# Side-chain substitutions in a minibinder for an Immunity 53 family protein

The target is an Immunity 53 family protein from Terriglobia, or possibly one domain of it.

Target sequence: MPPIEFLQSWYLAQCDGEWEHALGVTIETLDNPGWMVTIDLAGTPLEDHPMPPVRRELSPNDWLVCGVDHNRFRGQGDGQKLGEIIDIFQKWAAAKPGSRRSPR

Starting binder: WSDEEYERYKQQQAREFERLMKELREEGEFRLVELYEFYWEYAKLSQMRRFVEELKEILEELR

Modelled complex:
């Protein structure tokens, strides 16, 4: 599944009339060319689920950092990394047993 | 914001950040320190404020 489509579906699956009022997904730009993605995990199936940190810093124009801490996924990367940040979230979320794909 | 007001506010956030990083190191939270030091490098001022508030909440939960 394409990363952006996964994020859309995952977000909708968390919407229960309460989570989306206080929590959610934020995508924003940085002070230099780059992206920051923040995904709140409290109250979701990913709550308290660890993720191995991902850190790559090849050059000023080729870098990426993703991590999970205190029920918050956060990824940063250069201007070409938005899709990969979301892909890292998707692969981590899909690796958890019992991820939400239940009909109810 | 005048240039002087902006720099004063930015300096205030940086001093709070350094204090919170020191407290996290004293708590043994080296992974958090590494992550937030990286996040800080490219942050806009509004994001810096958000990180300071997040770190205050984290330290309160640890204690």
């Amino acid at each position: 599944m394409p990363p952006i489509e996964f994020l859309q579906s995952w977000y909708l699956a968390q919407c229960d009339g309460e989570w989306e009022h206080a929590l959610g997904v934020t995508i924003e730009t940085l002070d230099n060319p780059g992206w920051m993605v923040t995904i709140d995990l409290a109250g979701t199936p990913l709550e308290d689920h660890p993720m191995p940190p991902v850190r790559r810093e090849l050059s000023p124009n080729d870098w990426l950092v993703c991590g999970v801490d205190h029920n918050r996924f956060r990824g940063q990367g250069d201007g070409q990394k938005l899709g990969e940040i979301i892909d890292i979230f998707q692969k981590w979320a899909a690796a958890k047993p019992g991820s939400r794909r239940s009909p109810r | 914001w005048s240039d002087e007001e902006y720099e004063r506010y930015k300096q205030q956030q940086a001093r709070e950040f350094e204090r919170l990083m020191k407290e996290l190191r004293e708590e043994g939270e080296f992974r958090l320190v590494e992550l937030y030091e990286f996040y800080w490098e490219y942050a806009k001022l509004s994001q810096m404020r958000r990180f300071v508030e997040e770190l205050k909440e984290i330290l309160e939960e640890l204690r």

Every structure and binding effect here is a model's prediction, and none is an experimental measurement.

## Trial 1: Q47->M

Problem: Is Q47->M, in the binder's third helix, harmful or helpful?

Solution: Harmful, the prediction suggests. Q47 hydrogen-bonds to the target's E28 and T29 backbone and rests against its M36. With methionine, the binder cannot be placed reliably. Methionine offers similar length without the amide, so those hydrogen bonds probably matter. The starting binder remains the parent sequence, the best design so far.

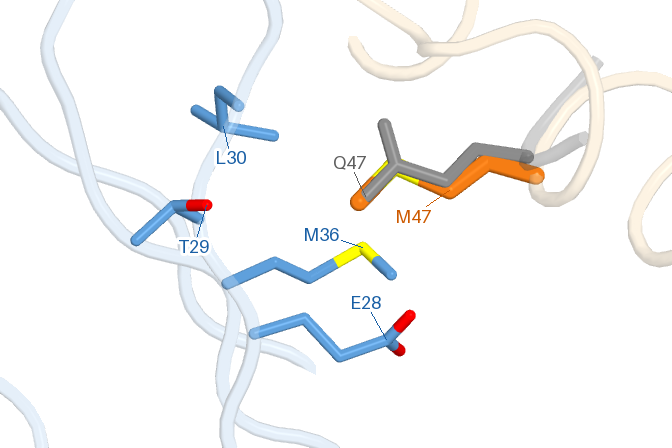
Q47->M near target E28, T29, L30 and M36, with the old side chain gray, the new one orange and the target's residues blue. These views use one predicted model apiece and draw its polar contacts as dashes; the text goes by what most predictions agree on, which may be fewer bonds.

## Trial 2: R31->E and F38->M

Problem: Would making R31->E and F38->M, both in the second helix, give us a better binder?

Solution: Yes, a better one is predicted. R31 only grazes the target's P53, while E31 also brushes its R55, where a negative charge plausibly suits. F38 lies against target E57, W63 and V65; the flexible methionine trades W63 for R55. Binder Y39 also gains contact with target V65. Neither substitution can be credited alone, and both enter the parent sequence.

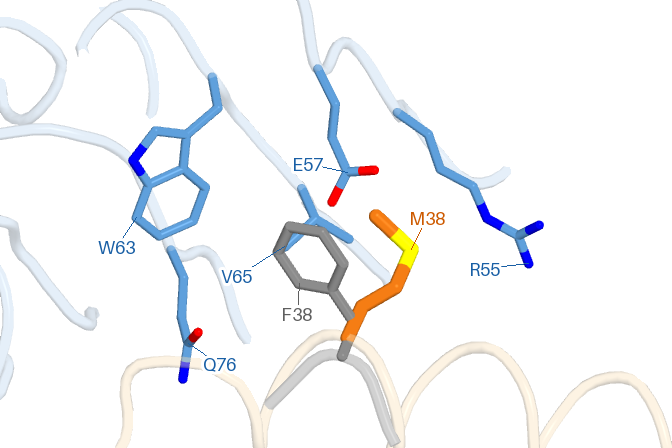
F38->M among target R55, E57, W63 and V65.

## Trial 3: E31->D, Y42->F and I58->V

Problem: Could E31->D, Y42->F and I58->V cost the binder some of its grip?

Solution: Yes, the modelled grip loosens. The shorter D31 loses its light touch on target P53 and R55. At the end of the second helix, F42 keeps tyrosine's contacts with target D31, N32 and W63 but leaves L30. V58 still meets target H70, while binder M38 leaves target E57. Each substitution trims a side chain, and their effects cannot be separated.

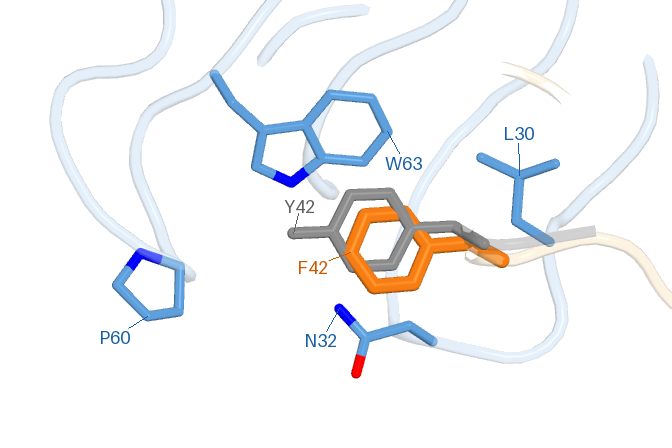
Y42->F beside target L30, N32, P60 and W63.

## Trial 4: Y39->H, A43->Y and Q47->H

Problem: Is the variant with Y39->H, A43->Y and Q47->H predicted to bind more strongly?

Solution: No, it is predicted to bind far more weakly, with no trustworthy placement. In the parent sequence, Y39 covers target V65, R74 and Q76, the loop residue A43 skims target D31, and Q47 bonds to target E28 and T29. Histidine may reproduce neither tyrosine's coverage nor glutamine's bonding geometry, and Y43 may crowd the loop.

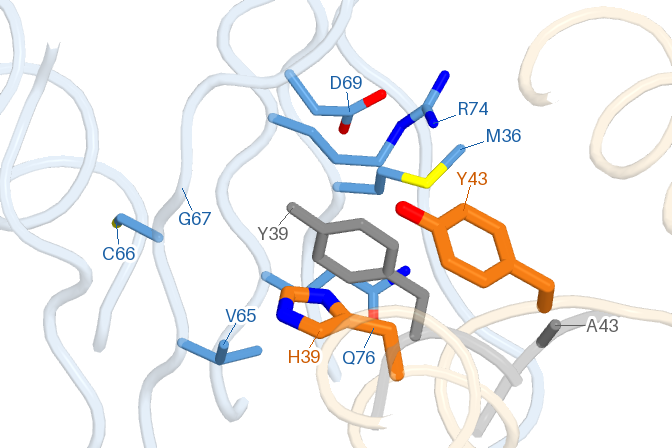
Y39->H and A43->Y, laid onto the earlier design's pose, with target V65, G67, R74 and Q76.

## Trial 5: L35->N, A43->P and R50->P

Problem: How should L35->N, A43->P and R50->P together rank against the parent sequence?

Solution: Below it in predicted binding. L35 only skims target R55, V65 and G67, whereas asparagine hydrogen-bonds to R55 and D69. P43, like alanine, grazes target D31. P50 gives up arginine's salt bridge with target E28 and, lacking a backbone NH, may disturb the third helix. That could outweigh the new bonds.

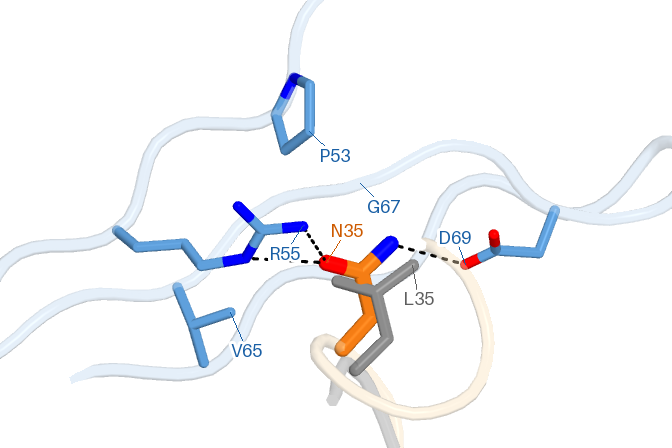
L35->N near target R55, V65, G67 and D69.

## Trial 6: Y42->T and I58->Q

Problem: Are Y42->T and I58->Q harmful or helpful?

Solution: Very harmful, according to the model. T42 keeps target L30, D31 and W63, and exchanges N32 for a hydrogen bond to Q76. Q58 stays against target H70 and adds a bond to D69. However, binder M38 and Y39 lose target E57 and V65, respectively. New hydrogen bonds may be poor compensation for lost packing.

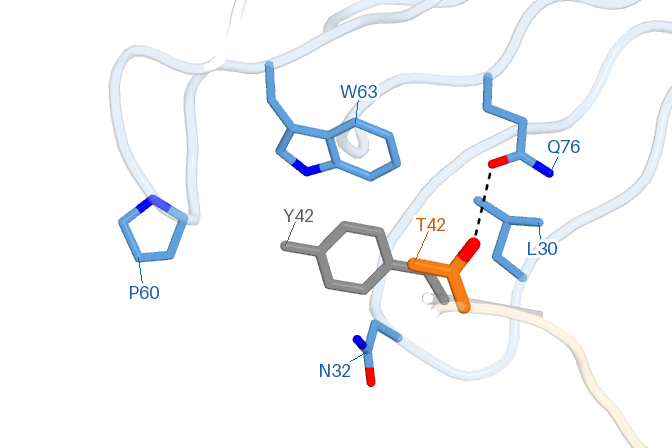
Y42->T with target L30, N32, W63 and Q76.

## Trial 7: Y42->Q and K44->H

Problem: Would Y42->Q with K44->H give us a better binder?

Solution: No, a much worse one is predicted, and its position on the target is uncertain. Y42 ordinarily sits against target L30, N32 and W63, while the loop residue K44 lies along target L30 and D31 and hydrogen-bonds to T29. Changing both may undermine the binder's hold on this target loop.

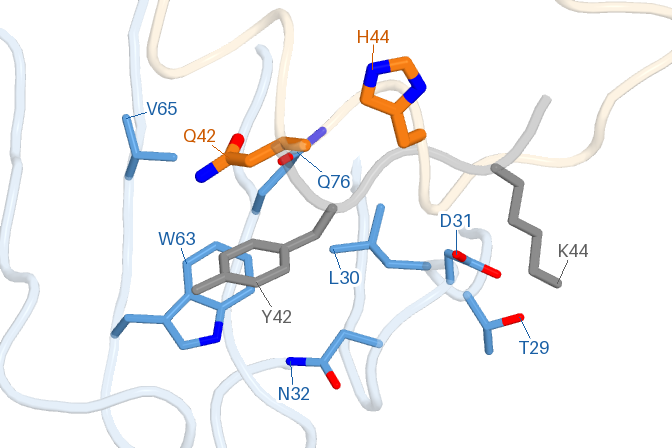
Y42->Q and K44->H, laid onto the earlier design's pose, with target T29, L30, D31, N32 and W63.

## Trial 8: E34->Y and K44->Y

Problem: Could E34->Y and K44->Y weaken the binder's grip?

Solution: Yes, the predicted grip loosens greatly, and no convincing complex emerges. Y34 cannot make glutamate's salt bridge with target R55. Y44 puts a rigid ring where a flexible, positive lysine follows target T29, L30 and D31. Either could be responsible, although lysine's replacement is a feature shared with trial 7.

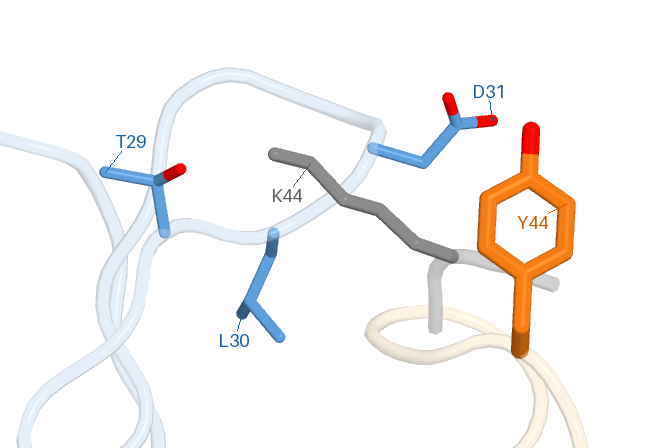
K44->Y, laid onto the earlier design's pose, beside target T29, L30 and D31.

## Trial 9: Y36->K and Y39->Q

Problem: Is the Y36->K, Y39->Q variant predicted to bind more strongly?

Solution: No, it appears to bind much more weakly, and the model cannot settle on a placement. Y36 only brushes target D69, R72 and R74, but Y39 spreads over V65, R74 and Q76. Losing that ring seems a likely cost, and K36 may also be repelled by the target's arginines.

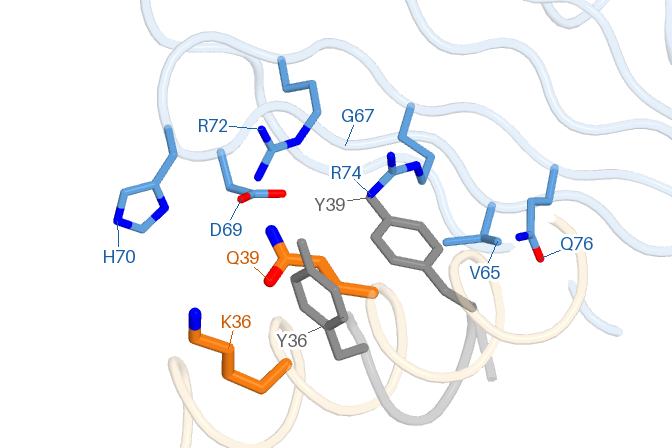
Y39->Q and Y36->K, laid onto the earlier design's pose, with target V65, D69, R72, R74 and Q76.

## Trial 10: L35->K

Problem: Where should L35->K rank against the parent sequence?

Solution: Below it, by prediction. Lysine replaces leucine's faint contacts with a salt bridge to target D69, but binder M38 loses target E57 and binder Y39 loses target V65. A long, positive side chain near the target's R55 may unsettle its neighbours by more than the salt bridge repays.

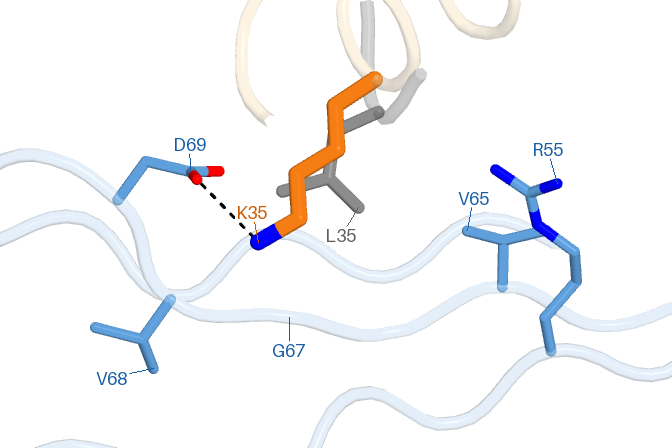
L35->K near target R55, V65, G67 and D69.

## Trial 11: Q47->R

Problem: Does Q47->R harm or help?

Solution: It harms the predicted binding severely, leaving no dependable pose. Arginine might seem a natural partner for target E28, but glutamine also bonds to the target's T29 backbone and lies against its M36. Since methionine does poorly too, this site probably needs the amide's particular size and bonding pattern.

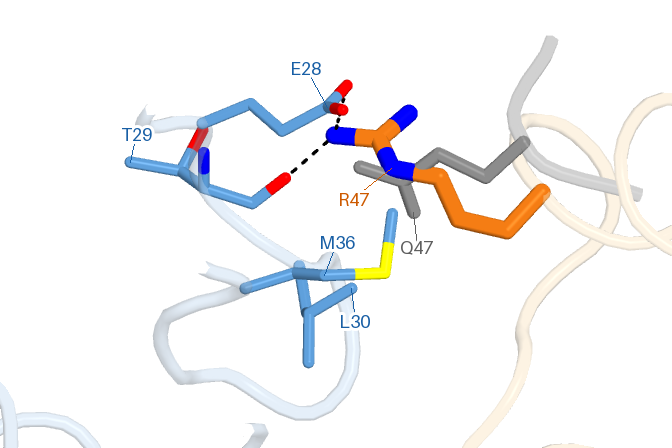
Q47->R beside target E28, T29, L30 and M36.

## Trial 12: Y42->R

Problem: Would ordering Y42->R get us a better binder?

Solution: Yes, the model expects a better one. Arginine keeps tyrosine's backbone hydrogen bond with target D31 and its packing on N32 and W63, though it leaves L30. The contacts alone do not explain the gain. Perhaps its flat, positive tip suits a tryptophan with the acidic target residues D31 and E57 nearby. R42 joins the parent sequence.

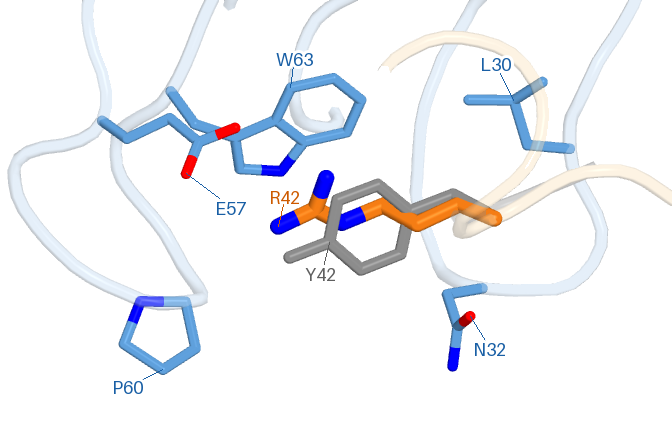
Y42->R among target L30, N32, E57 and W63.

## Trial 13: Y39->A, A43->K and R50->Q

Problem: Could Y39->A, A43->K and R50->Q cost the binder its grip?

Solution: Yes, the computed grip slackens drastically, with no credible placement. A39 removes the ring covering target V65, R74 and Q76. K43 adds bulk where alanine just reaches target D31, and Q50 lacks the charge for a salt bridge with target E28. Blame cannot be assigned, but losing Y39 again accompanies a large drop.

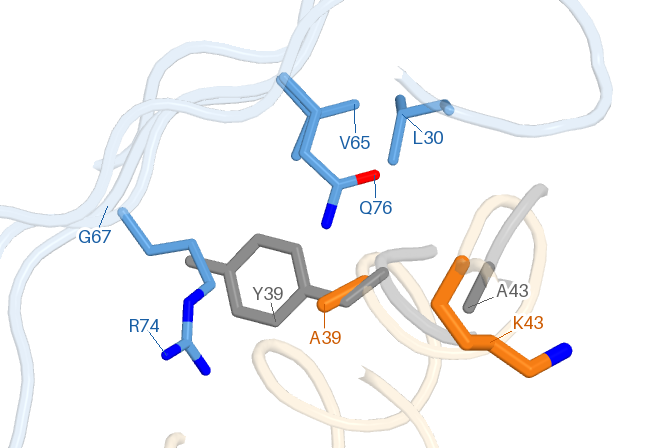
Y39->A and A43->K with target L30, V65, R74 and Q76.

## Trial 14: L35->N

Problem: Is L35->N on its own predicted to strengthen binding?

Solution: Yes, the variant appears to bind more strongly. Leucine rests on target G67, whereas asparagine, both a donor and an acceptor, hydrogen-bonds to target R55 and D69. Binder Y36 gains a bond to target R74, although binder R42 leaves target N32 and binder K44 loses its bond to target T29. In hindsight, the prolines probably caused the drop in trial 5. N35 is carried forward.

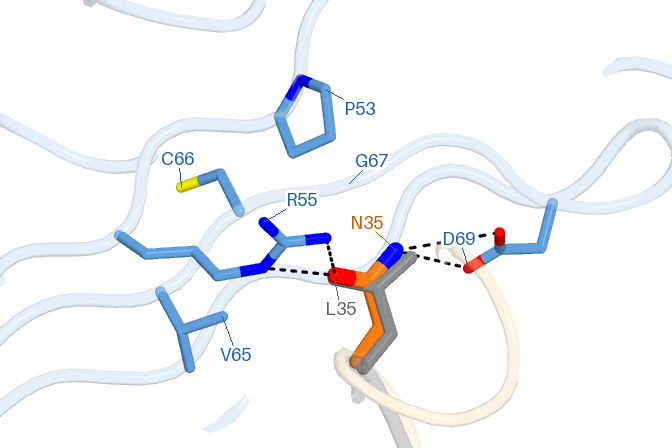
L35->N with target R55, V65, G67 and D69.

## Trial 15: E29->Q and Y39->W

Problem: How should E29->Q with Y39->W rank against the parent sequence?

Solution: Lower, in the prediction. Loop position 29 grazes target H70 with either side chain. W39 retains tyrosine's packing on target V65, R74 and Q76, adds G67, and shifts a hydrogen bond from the R74 backbone to that of V65. These contacts do not readily explain the decline; the larger ring may fit less comfortably, or the lost charge may matter.

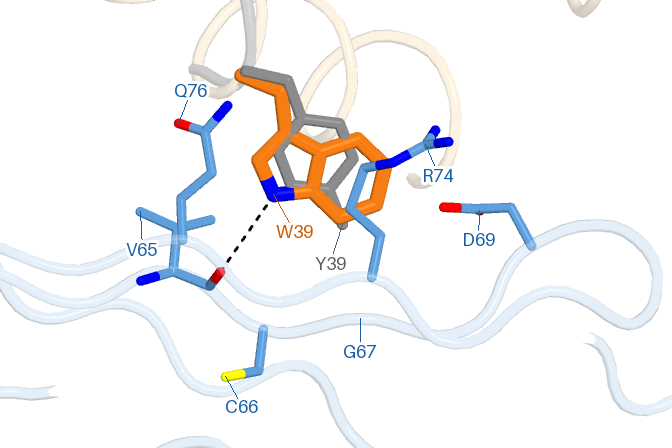
Y39->W against target V65, G67, R74 and Q76.

## Trial 16: N35->R, Y39->L and K44->Y

Problem: Are N35->R, Y39->L and K44->Y harmful or helpful?

Solution: Strongly harmful, the model indicates. R35 exchanges asparagine's bonds to target R55 and D69 for a D69 salt bridge and packing on V65 and G67. L39 keeps target R74 and Q76 and reaches M36, but loses V65 and tyrosine's hydrogen bonds. Y44 keeps target L30 and D31, adding a bond to the L30 backbone. Each change echoes an earlier setback, so all may contribute.

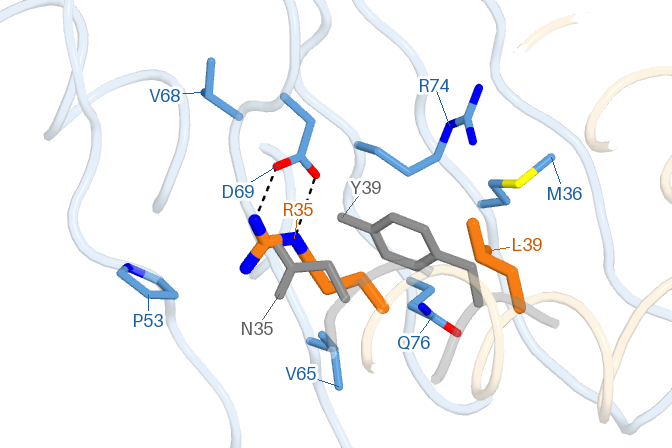
Y39->L and N35->R with target M36, V65, D69, R74 and Q76.

## Trial 17: F30->I, E34->K and M38->L

Problem: Would F30->I, E34->K and M38->L give us a better binder?

Solution: Yes, a better binder is expected. Position 30 has no lasting target contact before or after. L38 packs on target R55 and V65 as methionine does, and binder R42 regains target N32. K34 stays against target R55 but turns a salt bridge into a meeting of like charges, so the contacts leave the gain largely unexplained. All three substitutions enter the parent sequence.

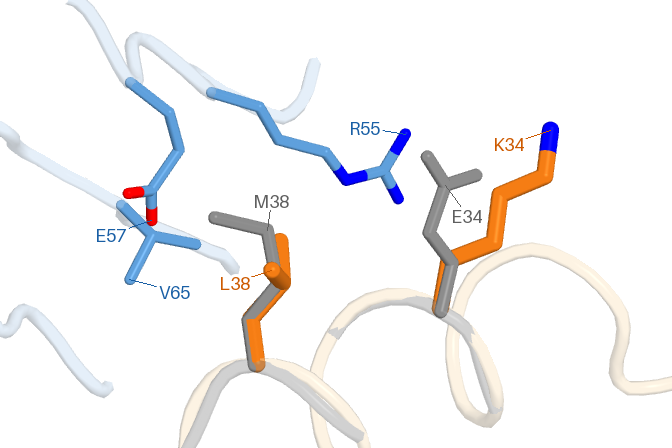
M38->L and E34->K beside target R55, E57 and V65.

## Trial 18: E54->A

Problem: Could E54->A loosen the binder's grip?

Solution: Yes, the modelled grip loosens sharply. From the third helix, E54 forms salt bridges with target R72 and R74, whereas alanine merely grazes R72. Binder E29 and N35 also lose their bonds to target H70 and D69, respectively. The glutamate probably anchors this region, and it stays.

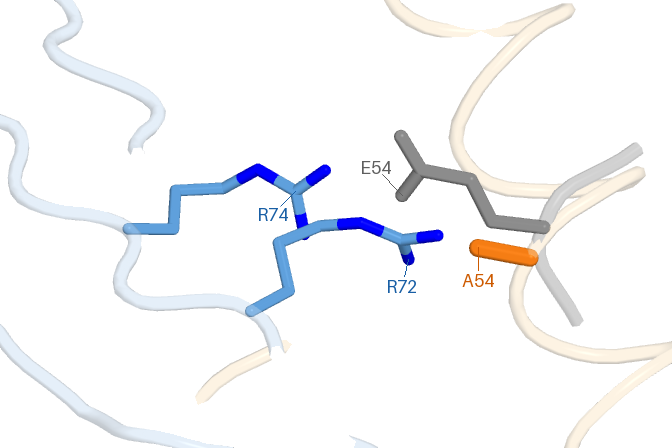
E54->A facing target R72 and R74.

## What this target wants from a binder

The best design comes from trial 17 and is predicted to bind far better than the starting binder, with a confidently modelled interface. It carries F30->I, R31->E, E34->K, L35->N, F38->L and Y42->R.

Final binder: WSDEEYERYKQQQAREFERLMKELREEGEIELVKNYELYWERAKLSQMRRFVEELKEILEELR

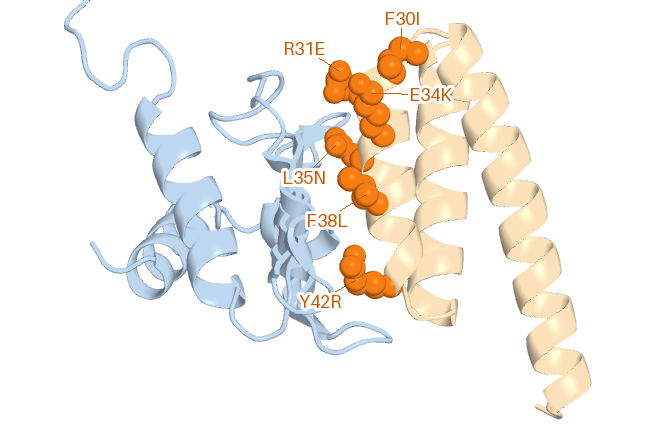
The whole final complex, with the target pale blue, the binder pale orange and the side chains that differ from the start as orange spheres.

Single substitutions give the clearest guidance. The predictions favor glutamine at binder position 47, bonding to target E28 and T29, and glutamate at 54, facing target R72 and R74. They favor a short, neutral amide at 35, linking target R55 and D69. At 42 they favor arginine, which in the final model packs on target N32 and W63 and forms a salt bridge with E57.

Combined substitutions give softer support for tyrosine at 39 over target V65, R74 and Q76, lysine at 44 along target L30 and D31, and leucine at 38 against target R55 and V65. In the final model, binder E31 and R50 pair with target R55 and E28, respectively, while binder F51 covers target M36 and R74, although it is never varied.

The predictions argue against methionine or arginine at 47, alanine at 54 and long, positive side chains at 35, and less directly against replacing Y39 or K44 or introducing proline at 50. They favor preserving packing and well-placed hydrogen bonds over adding a charge simply because an opposite one lies nearby.